The target is a DUF3173 domain-containing protein from Lactobacillales.

Target sequence: MLNHIILNRIVVCIFLWNTKGTDSMYKQIITKQDLMKLGYSDYQSKEIIRQSRIYMIELGNEFYDNRKITAIPLHAIEKVLGFEPQIQEAK

Starting nanobody binder, numbered sequentially along the chain: EVQLQASGGGLVQAGGSLRLSCAASGSIRGILYMAWYRQSPGKERELVAKSFGNAKSYADSVKGRFTISNDAAKNTVDLQMNSLKPEDTAVYYCNARVFDSDGDSRGVENVWGQGTQVTVSS

A model of the two together, with the target as the first chain:
Amino acid sequence: MLNHIILNRIVVCIFLWNTKGTDSMYKQIITKQDLMKLGYSDYQSKEIIRQSRIYMIELGNEFYDNRKITAIPLHAIEKVLGFEPQIQEAK
Amino acid sequence: EVQLQASGGGLVQAGGSLRLSCAASGSIRGILYMAWYRQSPGKERELVAKSFGNAKSYADSVKGRFTISNDAAKNTVDLQMNSLKPEDTAVYYCNARVFDSDGDSRGVENVWGQGTQVTVSS
């Protein structure tokens, strides 16, 4: 009986996870705080963001030629890091 | 420029342990990650373990047996390999992704160390 209730809750959690979709579970816009949550220092996180803005400018996106822009598309972060960070959305 | 030197390989019996070490030297402004790869004859190079920020990632085949660790003071990354199996036999390569020396240019580069042979006999 207890196992039945626990199993039902586990199945519901797995189902909800899968139906929410993989795209909505991972952040597509990355900030300094997200990078620090991965364990990078404040300095390293700022530098990752700076390099990511340069990459976006090189692609022709002039919006990122602005030091006040600190939220960066995931694909630019991936280019700098060399791997895909999977950072879950906070609710 | 950054250079990587790997050491610690050798011959070991199945069930034994080895510790690989990789030291980074040169003008290091910051390390985005350090990793160990391996390559068996006739196979493609595969990721074994990666250390980035405070996080670590492992290939499924080595989880629970291998532990990656780093020493920021020495700019080293080690791979402790326990419960070794014959299928772990490979050339092991360390790899790092680093910021360039000044940050005025393209930003990042990947550096590879020399391979070190690990042979696990049954």

All structures and binding effects here come from computation, not measurement.

Trial 1. What does I31→T/F52→P/F99→H do to the binder? The I31 backbone hydrogen-bonds to target Q44, F52 packs on target F83, and F99 lies against target Q44, E47 and I48.

Result: Computed binding goes down sharply, and no reliable pose emerges. Losing two phenylalanines may strip away useful nonpolar packing. The starting design remains the parent sequence, the best so far.

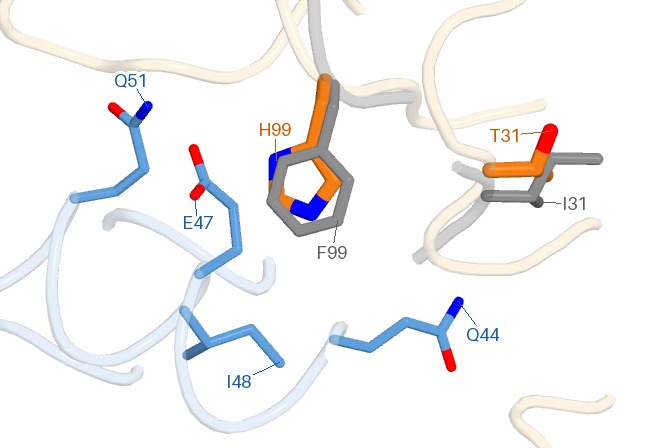
F99→H and I31→T on the parent pose near target Q44, E47 and I48, with old side chains gray, new ones orange and target residues blue. These views use one predicted model apiece and draw its polar contacts as dashes; the text goes by what most predictions agree on, which may be fewer bonds.

Trial 2. How does R29→L/Y33→E/G53→V fare? Binder R29 hydrogen-bonds to target Y43 and forms a salt bridge with E47. Y33 rests on target G82 and F83, while G53 grazes target L38, G39 and Y40.

Result: The set is predicted to diminish binding greatly, leaving the pose uncertain. Glutamate probably suits the nonpolar F83 patch poorly.

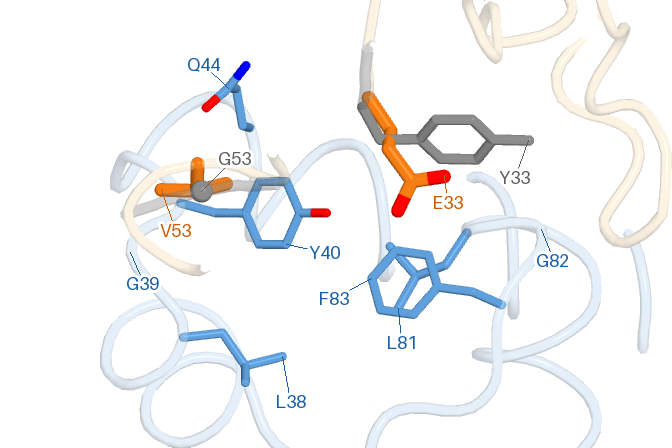
G53→V and Y33→E on the parent pose near target Y40 and F83.

Trial 3. What follows from R29→L/N54→H/R97→Y? Besides R29, this replaces N54, which pairs backbone to backbone with target L38 and touches G39, and CDR3's R97, which hydrogen-bonds to the target backbone at K79, V80 and L81.

Result: Computed binding goes far down, with no trustworthy pose. Arginine can donate hydrogen bonds to several carbonyls at a helix end, a role tyrosine probably cannot fill.

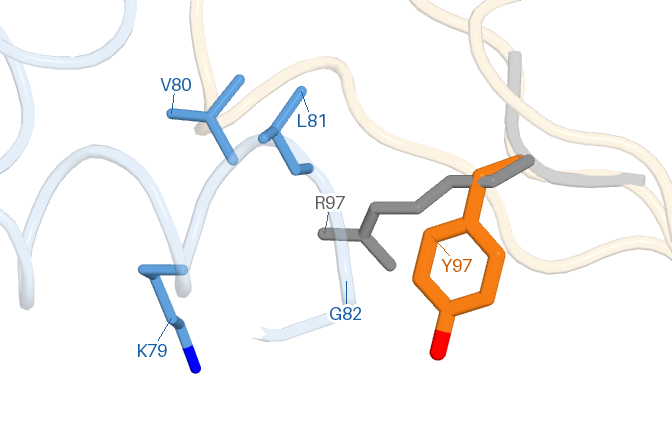
R97→Y on the parent pose near target K79, V80 and L81.

Trial 4. What about G53→N/N54→H? These CDR2 residues sit by target L38, G39 and Y40, where N54 makes its backbone bond.

Result: The pair is predicted to diminish binding sharply, and placement becomes unreliable. Larger side chains may keep the two backbones apart.

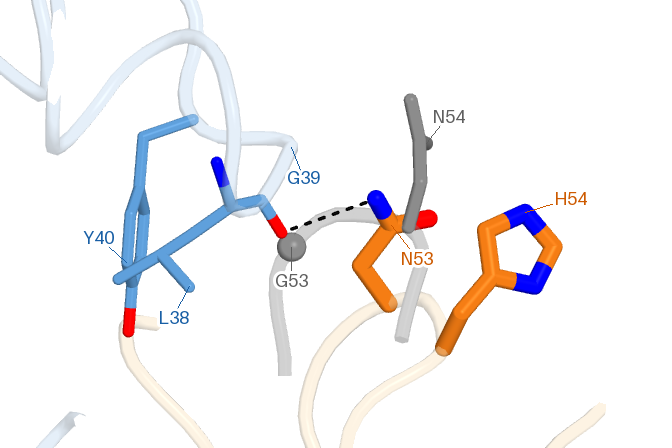
G53→N and N54→H near target L38, G39 and Y40.

Trial 5. How does the binder respond to Y33→D/F99→G/R106→G? Y33 covers target G82 and F83, F99 meets the target helix at E47, and R106 brushes target Q51.

Result: Computed binding goes down steeply, without a dependable pose. The glycines remove side chains and may loosen CDR3, while aspartate would put charge beside a nonpolar patch.

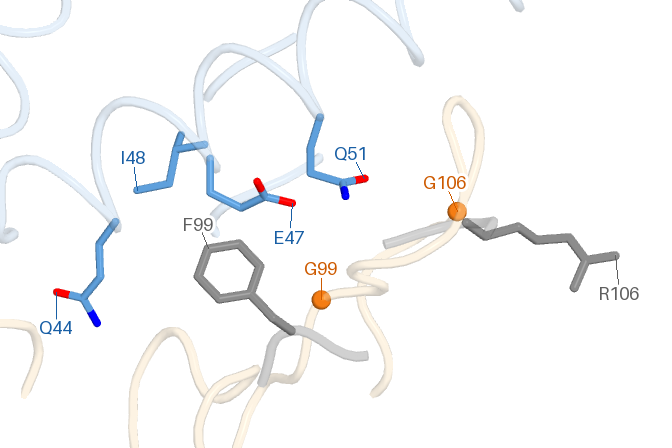
F99→G and R106→G on the parent pose near target E47 and Q51.

Trial 6. What does L32→R/A55→G/G107→Y do? Binder L32 packs on target I48, V80 and L81, and its backbone bonds to target Y40. A55 only skims target L38, and G107 target Q51.

Result: These changes are predicted to diminish binding greatly, and no clear pose is found. Burying arginine's charge among hydrophobic residues is a likely cost.

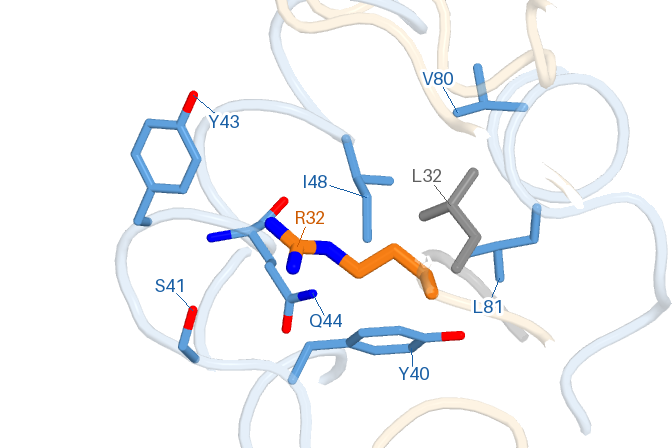
L32→R on the parent pose near target I48, V80 and L81.

Trial 7. How does I31→L/G103→R/R106→N compare? The backbones of I31 and G103 bond to target Q44 and R50 respectively, and R106 lies near target Q51.

Result: Computed binding goes down, and the pose is in doubt. The new arginine might repel target R50.

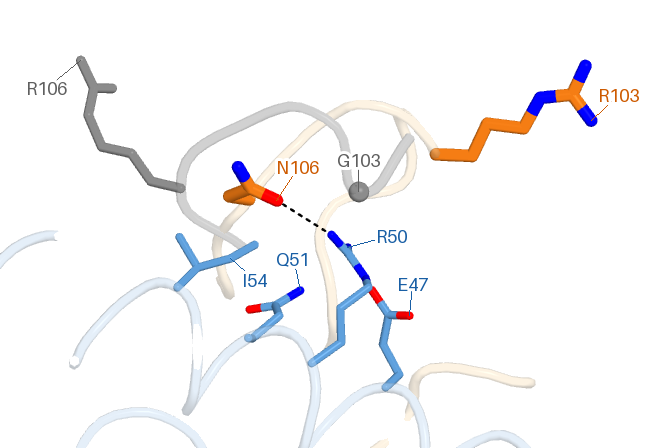
R106→N and G103→R near target E47, R50 and Q51.

Trial 8. What happens with R29→Y/G53→R/A55→V? R29 engages target Y43 and E47, while G53 and A55 lightly touch target L38.

Result: A large loss of binding is predicted, with no settled pose. Arginine may be too bulky for position 53, although any of the changes could contribute.

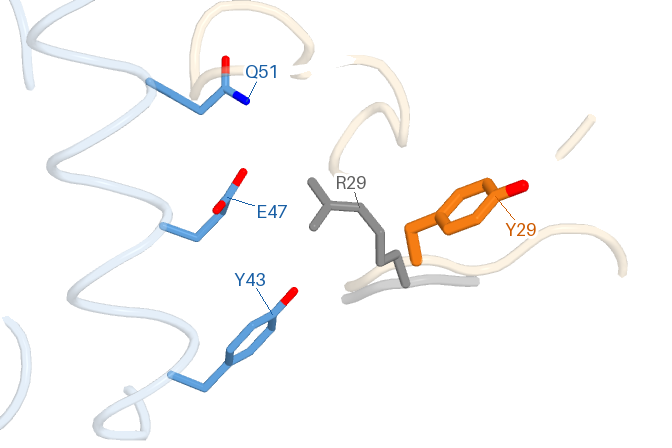
R29→Y on the parent pose near target Y43 and E47.

Trial 9. What is the effect of F52→L/G53→D? F52 lies against target F83, and G53 sits by target L38 to Y40.

Result: Computed binding goes down sharply, and the binder cannot be placed reliably. Lost aromatic packing or a crowded CDR2 turn could be responsible.

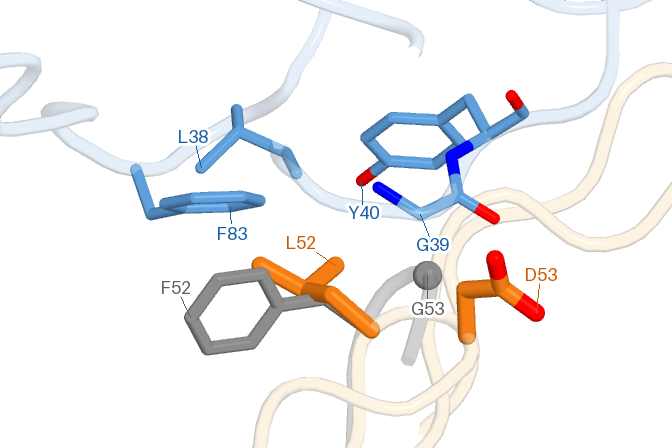
F52→L and G53→D on the parent pose near target G39 and F83.

Trial 10. How does L32→Y/Y33→S fare? These CDR1 neighbors cover the nonpolar surface of target I48 and V80 to F83.

Result: The pair is predicted to diminish binding greatly, with an uncertain pose. Tyrosine may overfill leucine's place, and serine offers little hydrophobic surface.

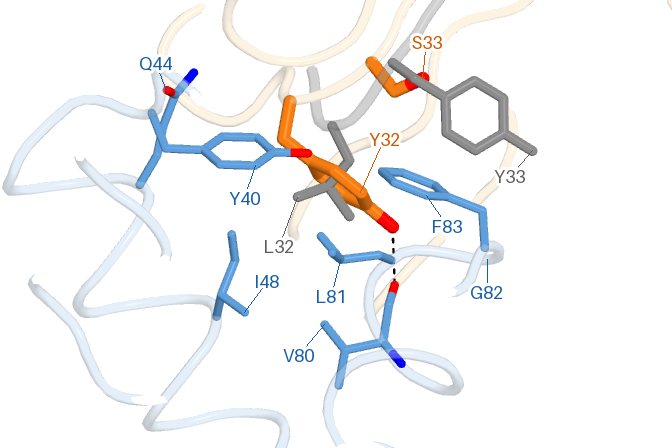
L32→Y and Y33→S near target I48, L81 and F83.

Trial 11. What about G107→Y/V108→R? Binder G107 barely reaches target Q51, and V108 barely reaches target V80.

Result: Computed binding goes far down, and no convincing pose appears. Such faint contacts do not explain the loss.

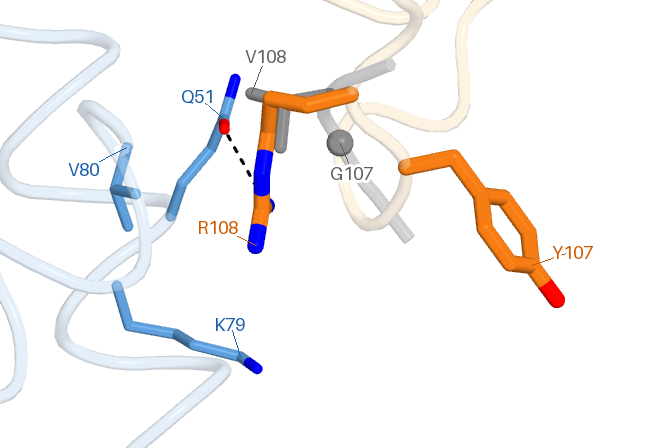
V108→R and G107→Y near target Q51, K79 and V80.

Trial 12. What follows from L32→A/Y33→F? L32 nestles against target I48, V80 and L81, and Y33 against target G82 and F83.

Result: The changes are predicted to diminish binding, again without a secure pose. Alanine probably leaves a gap where leucine packed.

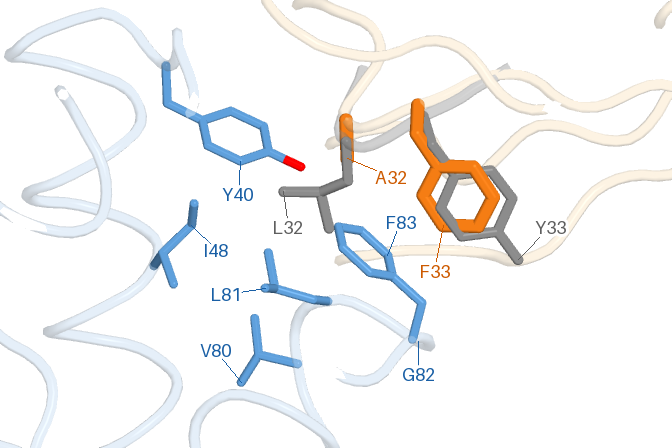
L32→A and Y33→F on the parent pose near target I48, L81 and F83.

Trial 13. How does the binder respond to Y33→V/A55→R? Y33 packs on target G82 and F83, and A55 grazes target L38.

Result: Computed binding goes up greatly, and this becomes the parent sequence. V33 keeps the F83 contact, while R55 packs on target L38 and hydrogen-bonds to the target K37 backbone. Binder V108 now packs on target V80, though G103 loses its bond to target R50. A compact nonpolar residue may seat better while arginine adds an anchor, but their shares cannot be separated.

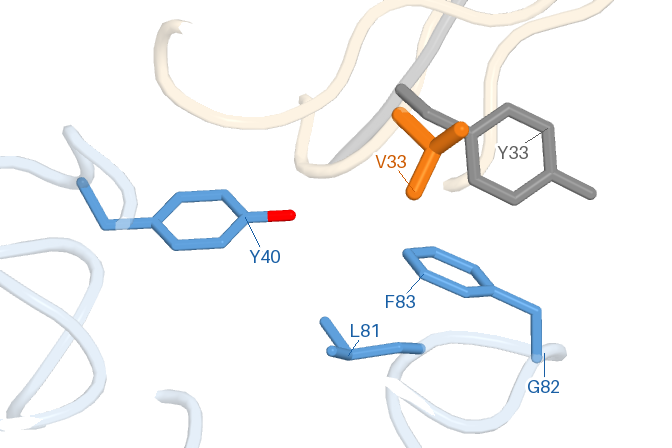
Y33→V near target L81, G82 and F83.

Trial 14. What does G30→S/F99→L/D104→Y do? In this parent, F99 packs on target E47, while G30 and D104 have no lasting target contact.

Result: The trio is predicted to boost binding and is carried forward. S30 hydrogen-bonds to target Q44, L99 keeps the E47 contact, and Y104 makes no steady contact. Binder L32 gains packing on target Q44, and V33 on target L81, but R97 loses its bonds to the target V80 and L81 backbone. Serine's new bond and the added packing may outweigh that loss.

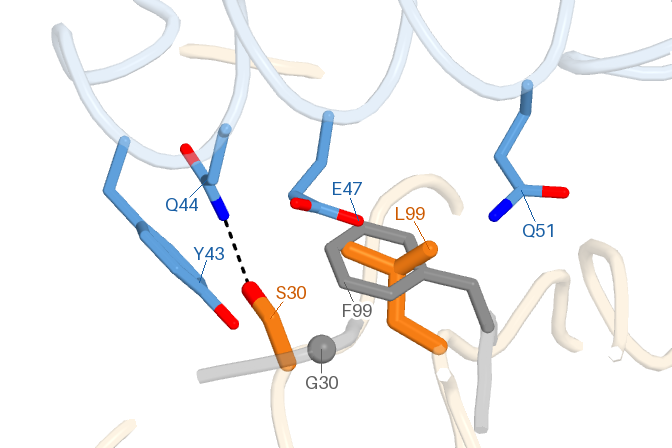
F99→L and G30→S near target Q44 and E47.

Trial 15. How does R29→L/M34→T/D100→S compare? R29 bonds to target Y43 and E47 but also sits near the like-charged target R50. M34 and D100 make no steady target contact.

Result: Computed binding goes up, giving a new parent sequence. L29 just brushes target Y43, and T34 and S100 still lack steady contacts. Binder R106 takes over the E47 salt bridge, and L99 gains packing on Y43. Binder I31 loses its bond to target Q44, and L32 its packing on target Y40 and L81. Having one arginine serve E47 may ease charge crowding. Yet R29→L also appeared in trials 2 and 3, so the accompanying changes evidently matter.

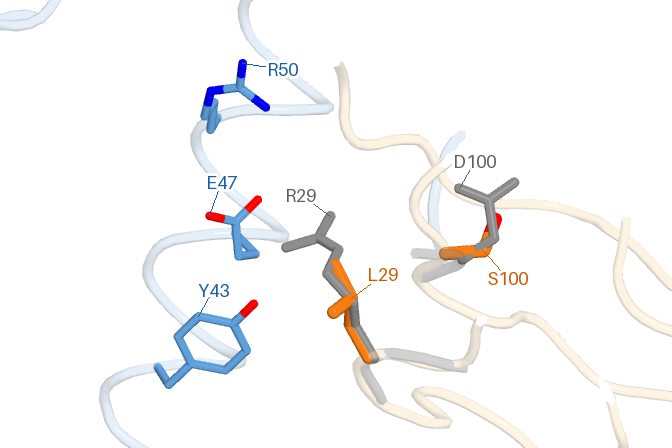
R29→L and D100→S near target Y43, E47 and R50.

Trial 16. What happens with L32→I/G53→A? L32 bonds through its backbone to target Y40 and packs on Q44 and I48. G53 skims target L38 to Y40.

Result: The pair is predicted to diminish binding sharply and is dropped. I32 keeps the backbone bond and I48 contact but trades packing on Q44 for Y40, and A53 presses on L38, G39 and Y40. The contacts alone do not explain the loss, but isoleucine's branching or alanine's methyl may strain a close fit.

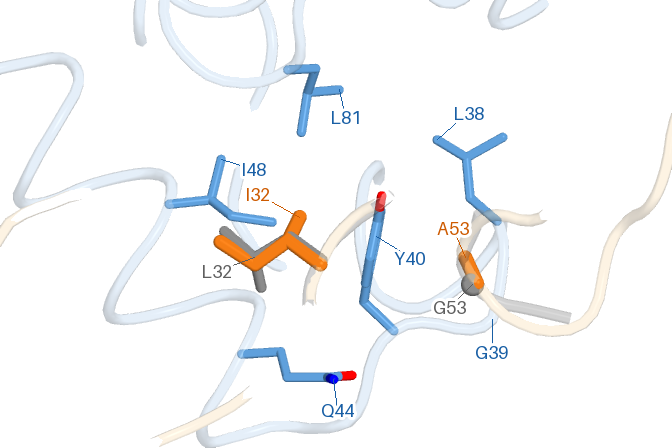
L32→I and G53→A near target G39, Y40 and I48.

Trial 17. What is the effect of R106→K/G107→K? R106 forms a salt bridge with target E47, lies near target R50, and bonds through its backbone to target Q51, which G107 grazes.

Result: Computed binding stays about level, and the parent sequence is kept. K106 preserves the salt bridge and backbone bond and adds a hydrogen bond to target Y43, while K107 hardly touches Q51. Either positive side chain seems able to serve E47.

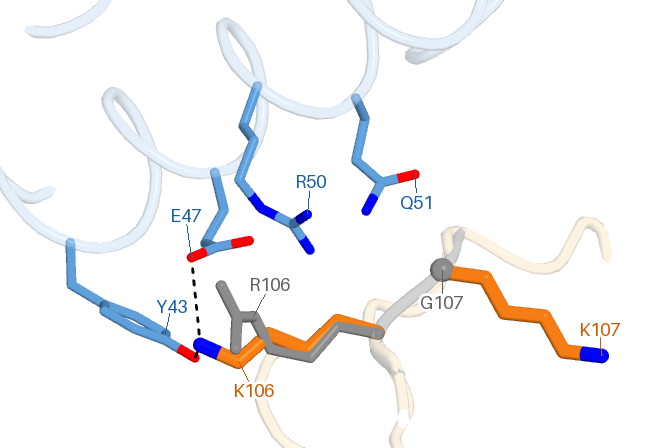
R106→K and G107→K near target Y43, E47 and Q51.

The best design comes from trial 15. It carries R29→L/G30→S/Y33→V/M34→T/A55→R/F99→L/D100→S/D104→Y, has a confidently modelled interface, and is predicted to bind far better than the start.

Final sequence: EVQLQASGGGLVQAGGSLRLSCAASGSILSILVTAWYRQSPGKERELVAKSFGNRKSYADSVKGRFTISNDAAKNTVDLQMNSLKPEDTAVYYCNARVLSSDGYSRGVENVWGQGTQVTVSS

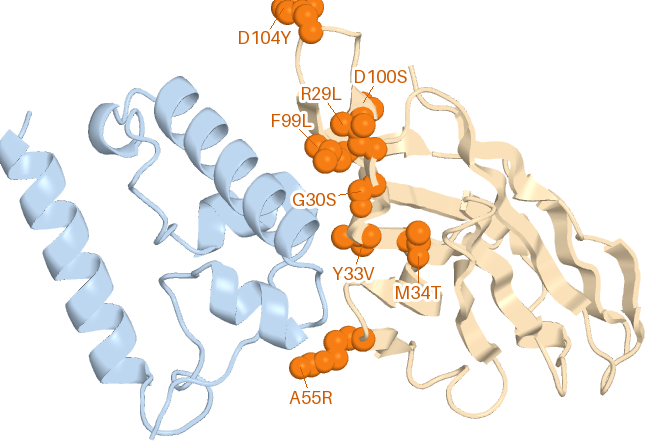
The final complex, with the target pale blue, the binder pale orange and the changed side chains as orange spheres.

For this target, the predictions favor nonpolar packing at the center: binder L32 against target I48, and V33 and F52 against target F83. CDR2 fits with glycine at 53, the N54 backbone paired with target L38, and R55 reaching the target K37 backbone. Along the target's Y43 to Q51 helix, the favored design offers a small hydrogen-bonding S30, a nonpolar L99, and arginine or lysine at 106 for E47. Binder R97 and V108 hold the target's K79 to L81 stretch.

The predictions argue against replacing binder L32 or G53, putting acidic residues at 33, or giving up F52 or R97. Every trial combined several changes, so these preferences for single positions remain inferences.